# A nanobody against a PilZ domain

A phenylalanine in a serine-rich loop marks one side of the site that this nanobody was modeled to cover on its target, a PilZ domain-containing protein. All structures and binding outcomes here are predictions drawn from modeled interfaces, and none was measured.

Target: MDPITISEAAMRLTTMRDYSEKRDFIRMKVDSEIVLTIADTGRSLKGVCKDLSGAGMSIEIGEPFAEGAEFQTSLPSSNEAFPSFETIVRVIRCTPVSEDRYIIGVEITKVVN

Starting nanobody: QVKLEESGGGSVQTGGSLRLTCAASGRTSSIFLIGWFRQAPGKEREFVSGISWSVSARGYADSVKGRFTISRDNAKNTVDLQMNSLKPEDTAIYYCAALTPSGVTLRRSDFEYWGQGTQVTVSS

Predicted starting complex, target first:
């Protein structure tokens, strides 16, 4: 029986996945208002979607959120013939950048529309 | 189905400009994103620039930032790539490609529809 621990094996697998995913990533700059609706309370707030890359978004907001928090987002359309881009997301990181400013990284778990 | 047709390729000298156009037809309402890719002989196809069909989103590879500008025309269902300050390294076949919302992972492998390509040649 190999003495390698489960956590060491998991670390190796995670590292290999990270390299594979990076090779295909395209980053799109958005810099547009996004509306977030918090699943627990139904409260809405406005933020700025900075980037869309991989299967997620980077969003600047005025208050923090815990990892695992879920909400619905709405990116307004810039094309009159199309509806807003609606998704369900989960927070994977939250970083304070200054007083009352946070950047959250979210993963898209579902495209609603 | 979505069909894509590139036009505007050609030959120019270093420092010149070209404007590529990607015309989309068919089920264009299913498109989320149009991207430009290029492939030089013996190299992998690489991302150049992309623009969303519906939301305000666009991206550029680092090698073309500041020189290339992507835009769209909603009425014509076209996407243009204005290429300025061209270099010999920009020589490639340029492809237009489309990605639908059901595959919004923004990876090269997620682009489902591709044009035939248009040659861009930049001489010294």
């Amino acid at each position: 029986m190999d003495p390698i621990t489960i956590s060491e094996a998991a670390m190796r697998l995670t590292t290999m996945r990270d390299y594979s995913e990076k090779r295909d990533f395209i980053r799109m700059k958005v810099d547009s208002e996004i509306v977030l609706t918090i699943a627990d309370t139904g409260r809405s707030l406005k933020g700025v979607c900075k980037d869309l890359s991989g299967a997620g978004m980077s969003i600047e907001i005025g208050e923090p959120f815990a990892e695992g928090a879920e909400f619905q987002t709405s990116l307004p359309s810039s094309n009159e013939a199309f509806p807003s881009f609606e998704t369900i997301v989960r927070v994977i990181r939250c970083t304070p950048v200054s007083e009352d400013r946070y950047i959250i990284g979210v993963e898209i778990t579902k495209v609603v529309n | 189905q979505v069909k894509l047709e590139e036009s505007g390729g050609g030959s120019v000298q270093t420092g010149g400009s070209l404007r590529l156009t990607c015309a989309a037809s068919g089920r264009t309402s299913s498109i989320f994103l149009i991207g430009w890719f290029r492939q030089a002989p013996g190299k992998e196809r690489e991302f150049v620039s992309g623009i969303s069909w519906s939301v305000s989103a666009r991206g550029y590879a680092d090698s073309v930032k500041g020189r290339f500008t992507i835009s769209r025309d909603n009425a014509k269902n076209t996407v243009d790539l204005q290429m300025n300050s061209l270099k010999p390294e920009d020589t490639a076949i340029y492809y237009c490609a489309a990605l639908t919302p059901s595959g919004v992972t923004l990876r090269r492998s997620d682009f489902e529809y591709w044009g035939q390509g248009t040659q861009v040649t930049v001489s010294s």

Residues are numbered sequentially along each chain, without an antibody scheme. The phenylalanine, target Phe82, lay against the binder's CDR2, while CDR3 reached the target's Asp24 and Ile26. Each variant was made from the best design so far, called the baseline, and compared with it.

## The hydrophobic patch around target Phe85

When F32I was modeled, the complex was greatly destabilized, and the starting design remained the baseline. Phe32 in CDR1 had rested against target Leu52 and Phe85, but with isoleucine no reliable binding mode emerged. The shorter, branched side chain probably could not fill the space of the ring.

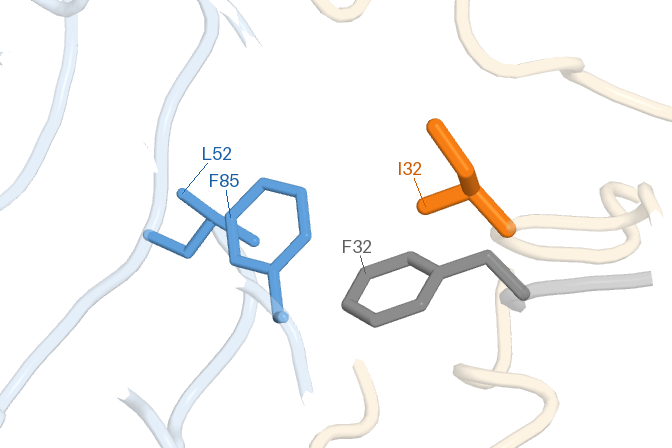
F32I beside target Leu52 and Phe85, with the old side chain gray, the new one orange and target residues blue, as in all close-ups. Here and below, any dashes link polar atoms that lie close in one sampled model; a bond that most other predictions lack is treated as absent in the text.

Under the V55I variant, the predicted interaction was favored, and this became the baseline. The CDR2 residue kept its backbone hydrogen bond to target Ser78 and now also reached target Leu75, while binder Val104 settled against target Ile108. The extra carbon plausibly buried more hydrophobic surface.

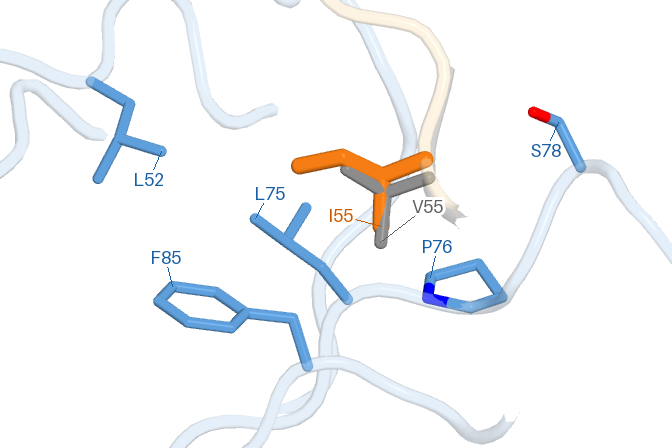
V55I with target Leu52, Leu75, Pro76, Ser78 and Phe85.

## The CDR loops along the target's surface

The predicted affinity of I31V/S54G/G59R trailed the baseline's by a wide margin. Binder Ser54 had made backbone hydrogen bonds to target residues 77 to 79 and leaned on Phe82, whereas binder Ile31 and Gly59 only grazed the target. No dependable complex was found. Glycine may have loosened CDR2, or arginine may have crowded target Arg27 and Met28.

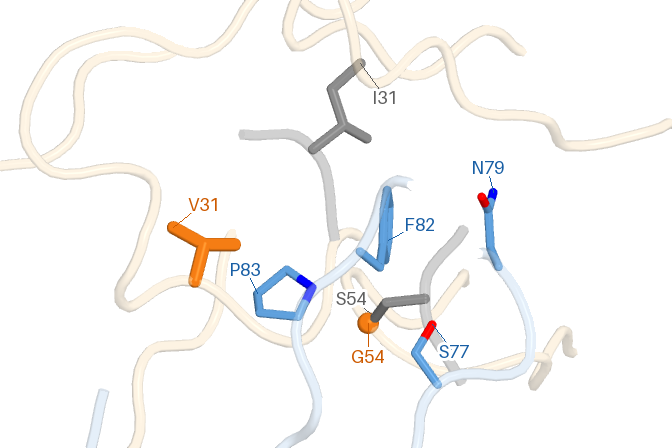
S54G and I31V near target Ser77, Asn79, Phe82 and Pro83.

With G59W/V104W/R107H in place, the binder was predicted to bind far more loosely. In CDR3, Val104 had touched target Ile108, and Arg107 had lain along target Asp24 and Phe25. The variant could not be placed with confidence, so any of the changes might have been responsible.

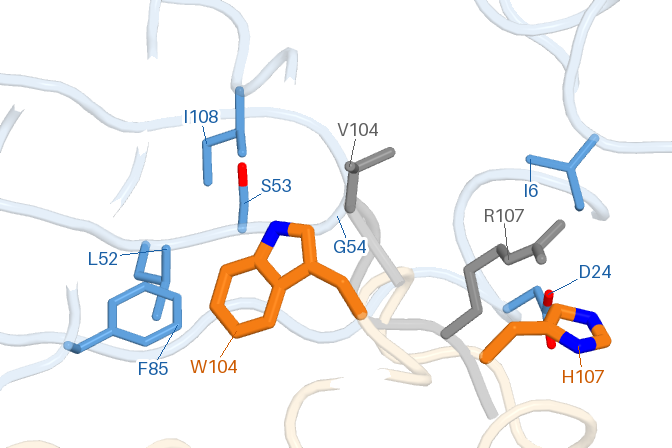
V104W and R107H laid onto the earlier design's pose, with target Asp24, Leu52, Phe85 and Ile108.

If F32I/S52L/L106Y were made, the model indicated, binding would be severely compromised. Binder Leu106 had formed backbone hydrogen bonds with target Ile26 and Gly54, its side chain against target Leu52 and Ser53; binder Ser52 had only brushed target Met28. Again no credible pose appeared. Since F32I alone had done as much, little could be inferred about the other changes.

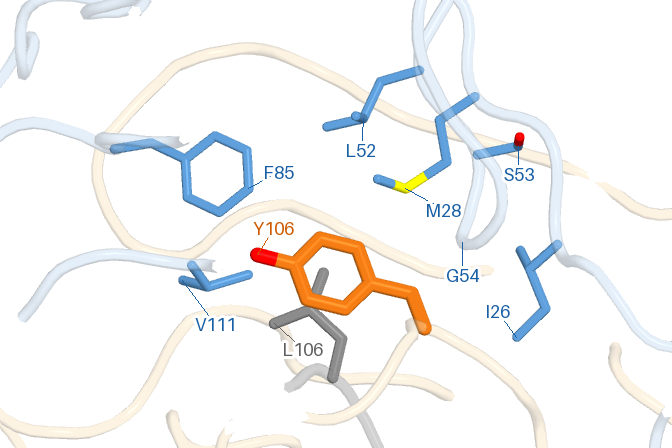
L106Y among target Ile26, Met28, Leu52, Gly54 and Phe85.

## The rim near target Phe82 and the contacts at Asp24

When S29L/L33I/P101R was modeled, the complex was stabilized, and all three changes entered the baseline. In CDR1, Leu29 covered target Phe82, which serine had scarcely reached, and Ile33 preserved the contact with target Met28. In CDR3, Pro101 had had no lasting partner, but Arg101 lay against target Phe85 and hydrogen bonded to Asn113. Arginine suits such a rim, having a hydrocarbon stem and a polar tip, though the gain belonged to the whole set.

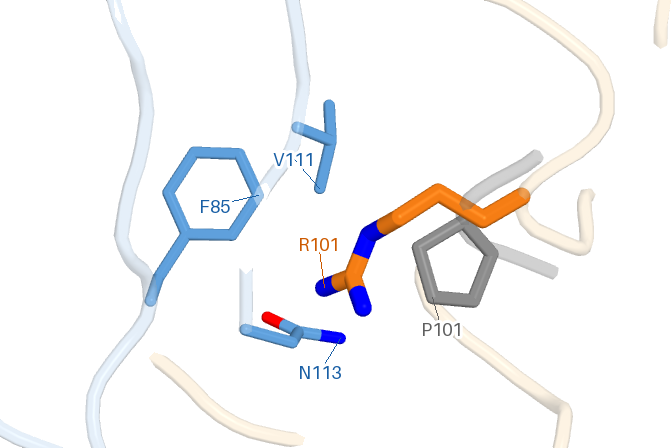
P101R with target Phe85, Val111 and Asn113.

Under G59K/R108H/S109G, the predicted interaction was strongly disfavored. Binder Arg108 had formed a salt bridge with target Asp24, to which binder Ser109 was also hydrogen bonded. No trustworthy pose remained. Losing these side chains could have mattered, but so could a bulky residue at binder position 59, present once more in a variant that would not settle.

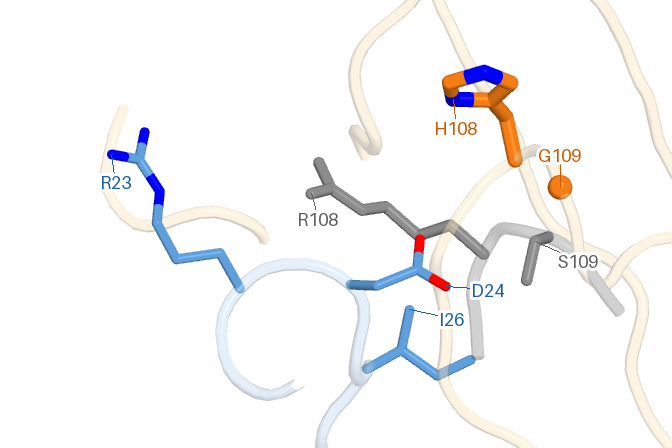
R108H and S109G laid onto the earlier design's pose, beside target Arg23, Asp24 and Ile26.

The computed affinity of L29R/S52V/G103S/F111H fell far short of the baseline's. Binder Arg29 exchanged the contact with target Phe82 for a hydrogen bond to the Ala81 backbone, and binder Val52 reached target Val30. Binder His111 lay against target Phe25 and Gly54, whereas phenylalanine had met Ile26. The whole binder shifted, and its Ile55 left target Leu75. Polar groups replacing hydrophobic contacts may have unseated it.

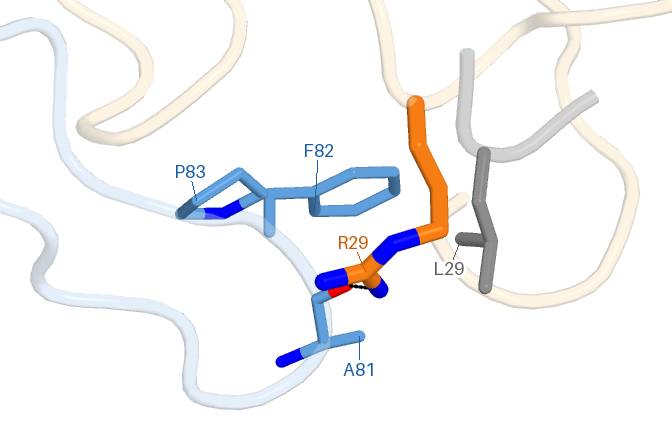
L29R beside target Ala81, Phe82 and Pro83.

With R108S alone, the binder was predicted to bind about as before, and Arg108 was retained. Serine gave up the salt bridge with target Asp24 and the hydrogen bond to target Arg23, but kept the backbone pairing with Asp24. The charge therefore seemed dispensable, as it often is in solvent-exposed salt bridges.

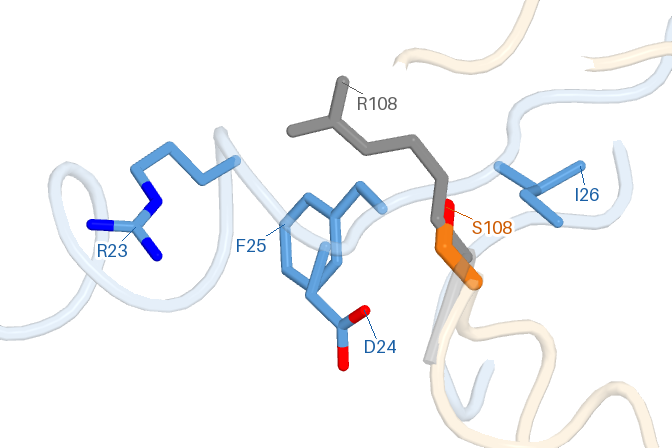
R108S with target Arg23, Asp24, Phe25 and Ile26.

If L29S/I33L/I55V/R101L were made, predicted binding would suffer badly. This variant reversed three earlier changes and put leucine at 101. Binder Ser29 drew away from target Phe82, binder Val55 kept target Leu75 but lost Phe85, and binder Leu101 only skimmed Phe85, with no bond to Asn113. The pose shifted as well, suggesting that these contacts had jointly steadied it.

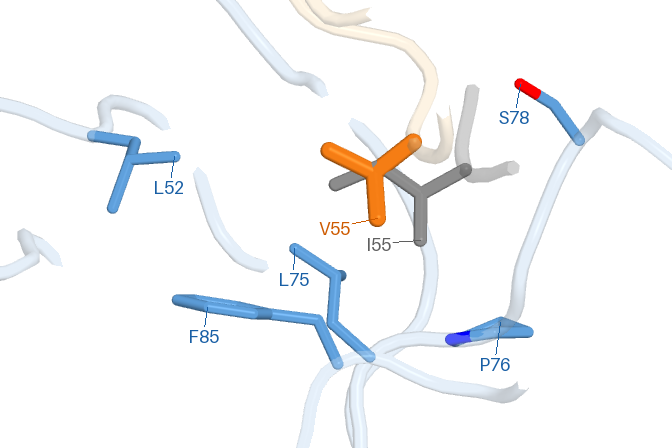
I55V with target Leu52, Leu75, Pro76, Ser78 and Phe85.

## The serine-rich loop and its neighbors

When F32Y/S54D/T105S/S109R was modeled, the complex was destabilized. Binder Tyr32 kept target Phe85 but lost Leu52, perhaps because its hydroxyl suited that hydrophobic patch poorly. Binder Asp54 preserved the backbone bonds to the target loop, although binder Ser56 lost its bond to Ser78, and Ser105 in CDR3 made only faint contact. A new salt bridge from binder Arg109 to target Asp24 did not compensate.

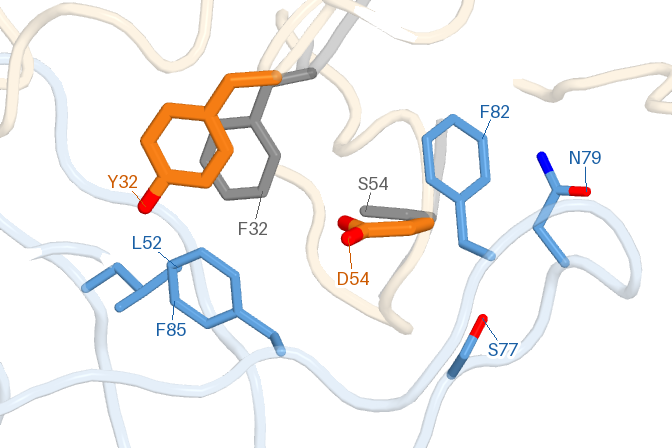
S54D and F32Y with target Leu52, Ser77, Asn79, Phe82 and Phe85.

Under L29Y/I31Y/G59S, the predicted interaction was essentially unaffected, so the baseline stood. Neither CDR1 tyrosine did more than graze target Phe82. Binder Ser59, unlike glycine, hydrogen bonded to the target's Arg27 backbone and lay against Met28. A small residue apparently fitted there, although its gains may have been offset by losses elsewhere.

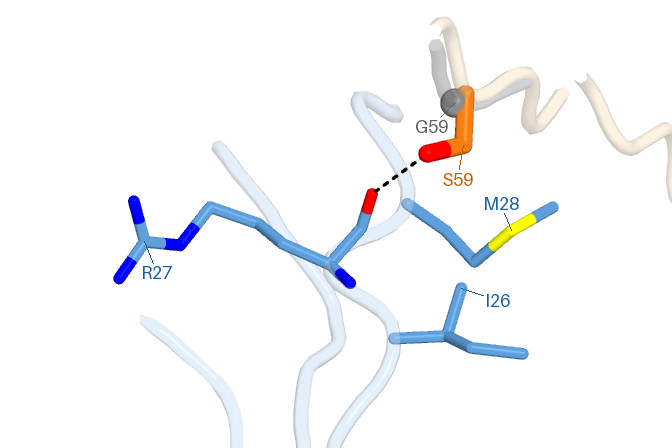
G59S beside target Ile26, Arg27 and Met28.

The predicted affinity of L29F/S54A/R108S/S109L was below the baseline's. Binder Phe29 engaged target Phe82 less than leucine had, while binder Ala54 kept the backbone bonds. Binder Ser108 and Leu109 both lost the hydrogen bonds to target Asp24. Because R108S alone had been tolerated, the cost probably came from the other changes or from the combination.

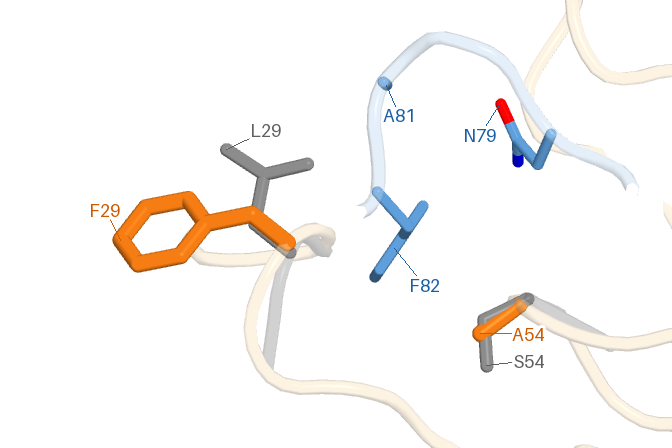
S54A and L29F near target Asn79, Ala81 and Phe82.

With L29D/G50I/R101K in place, the binder was expected to bind much more loosely. Binder Asp29 hardly met target Phe82, and binder Lys101 lost both the Phe85 contact and the Asn113 hydrogen bond, so positive charge alone did not reproduce arginine's role. Ile50 in CDR2 gained target Ile26 and Met28, but its bulk may have displaced the binder, whose Phe32 left target Leu52.

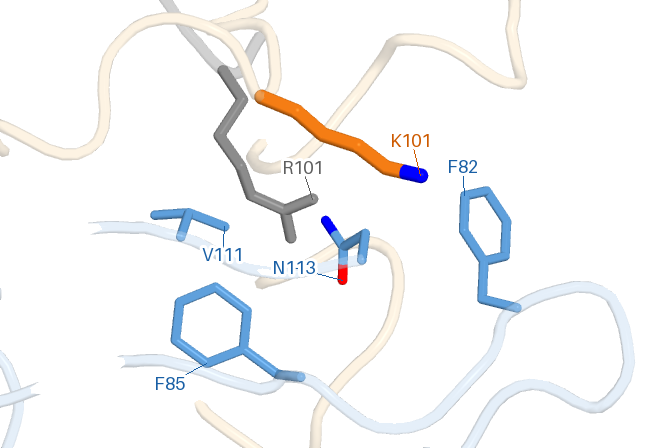
R101K with target Phe82, Phe85, Val111 and Asn113.

If W53L/R58T/T105N/E112Q were made, the model indicated, binding would improve, and this variant became the baseline. In CDR2, Leu53 retained tryptophan's contacts with target Asn79 and Phe82, and Thr58 retained the backbone pairing with target Lys29. In CDR3, Asn105 touched the target only lightly and Gln112 had no regular partner. Framework Phe37 gained target Ile26, while several contacts with target Arg23 and Asp24 disappeared. The contacts did not clearly explain the improvement.

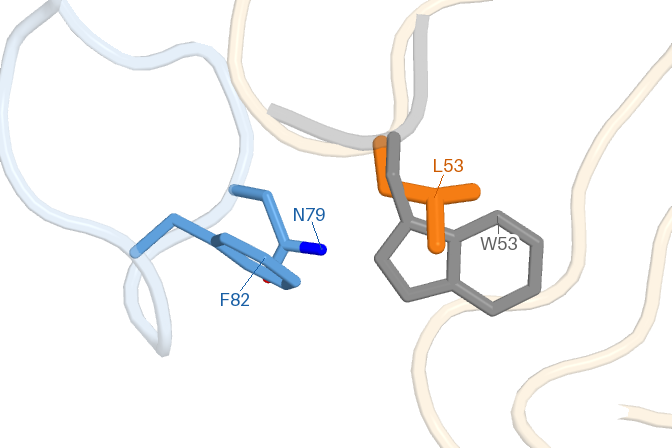
W53L beside target Asn79 and Phe82.

## The target's strands and the helix near Glu21

When V104W was modeled alone, the complex was about as stable as before, and valine stayed. The CDR3 tryptophan kept target Ile108 and added Ala55 and Val111, without evident benefit. Its tolerance here suggested that G59W or R107H had undermined the earlier variant containing it, though the baseline had since changed.

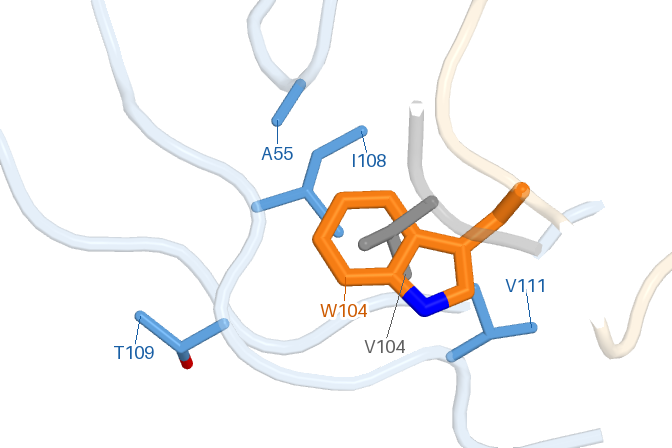
V104W with target Ala55, Ile108, Thr109 and Val111.

Under F32N/S54A/R101N, the predicted interaction was heavily disfavored. Binder Asn32 lost target Leu52 and Phe85, and binder Asn101 lost arginine's hydrogen bonds to the backbone of target Ser84 and Asn113. Binder Ala54 kept its pairing with target Ser78 but not its bond to Ser77, and binder Leu29 and Leu53 left target Phe82. Asparagine was probably too polar for position 32 and too short for 101.

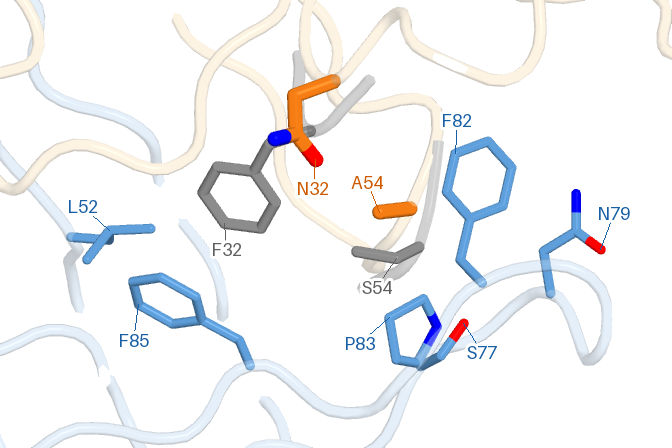
S54A and F32N with target Leu52, Ser77, Asn79, Phe82 and Phe85.

The predicted affinity conferred by T58D roughly equaled the baseline's, and threonine was kept. The binder's aspartate made the same backbone pairing with target Lys29 and formed no salt bridge to it. Arginine, threonine and aspartate had all supported this pairing, as expected of a main-chain contact.

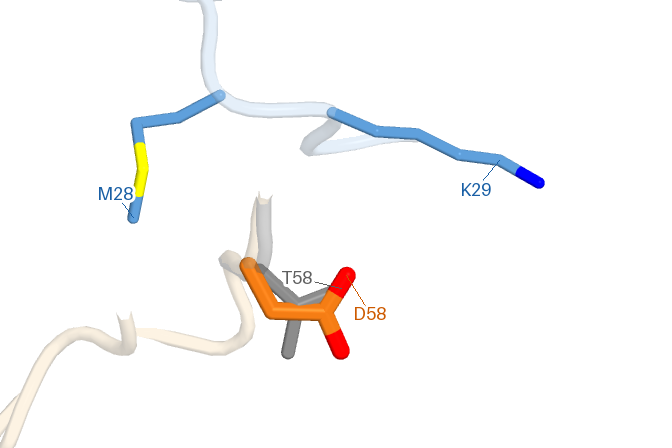
T58D beside target Met28 and Lys29.

With R107W, the binder was predicted to bind much as before, leaving the baseline unchanged. Binder Arg107 had lain along target Asp24 and Phe25 and formed a salt bridge with Glu21. Tryptophan instead rested against target Gly54, and binder Leu106 lost its backbone bond to that residue. Another salt bridge thus appeared replaceable.

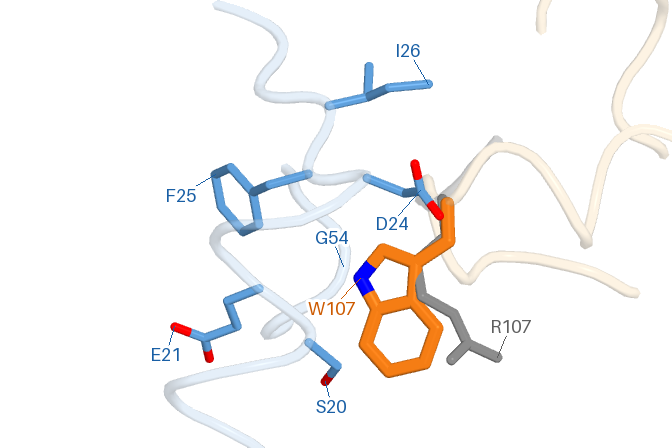
R107W with target Glu21, Asp24, Phe25, Ile26 and Gly54.

## The whole interface

The best design carried S29L/L33I/W53L/V55I/R58T/P101R/T105N/E112Q. Its interface was modeled with confidence, and its predicted binding was far better than the starting design's.

Final nanobody: QVKLEESGGGSVQTGGSLRLTCAASGRTLSIFIIGWFRQAPGKEREFVSGISLSISATGYADSVKGRFTISRDNAKNTVDLQMNSLKPEDTAIYYCAALTRSGVNLRRSDFQYWGQGTQVTVSS

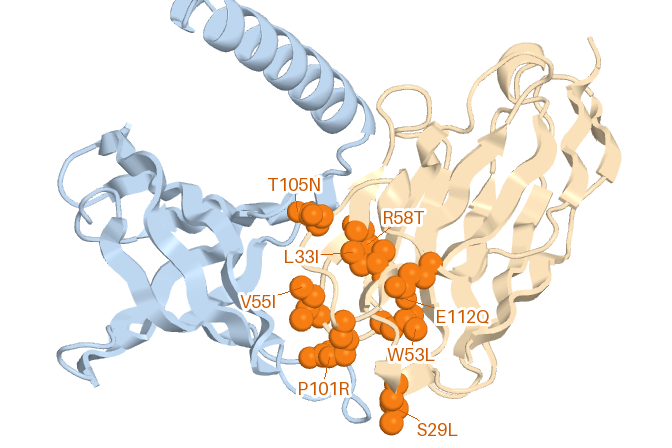
The final complex, with the target pale blue, the binder pale orange and side chains that differ from the start as orange spheres.

The predictions favored a binder that covered the target's hydrophobic surface with well-fitted side chains. The clearest cases were phenylalanine at binder position 32, against target Leu52 and Phe85, and isoleucine at 55, against target Leu75. Leucine at binder position 29, over target Phe82, and arginine at 101, reaching target Asn113, were also favored, though only in combination with other changes. Binder Phe37, Phe47, Leu106 and Phe111 gathered around target Ile26, but none was tested alone.

Backbone hydrogen bonds completed the modeled interface, joining CDR2 to target Lys29 and residues 77 to 79, and CDR3 to target Asp24, Ile26 and Gly54. Binder positions 58, 104, 107 and 108 each tolerated a very different side chain, and salt bridges to target Glu21 or Asp24 appeared to add little. The predictions argued most directly against replacing binder Phe32. On evidence from combined changes only, they also discouraged bulk at binder position 59, charge at 29, and the loss of Ser54 or Arg101.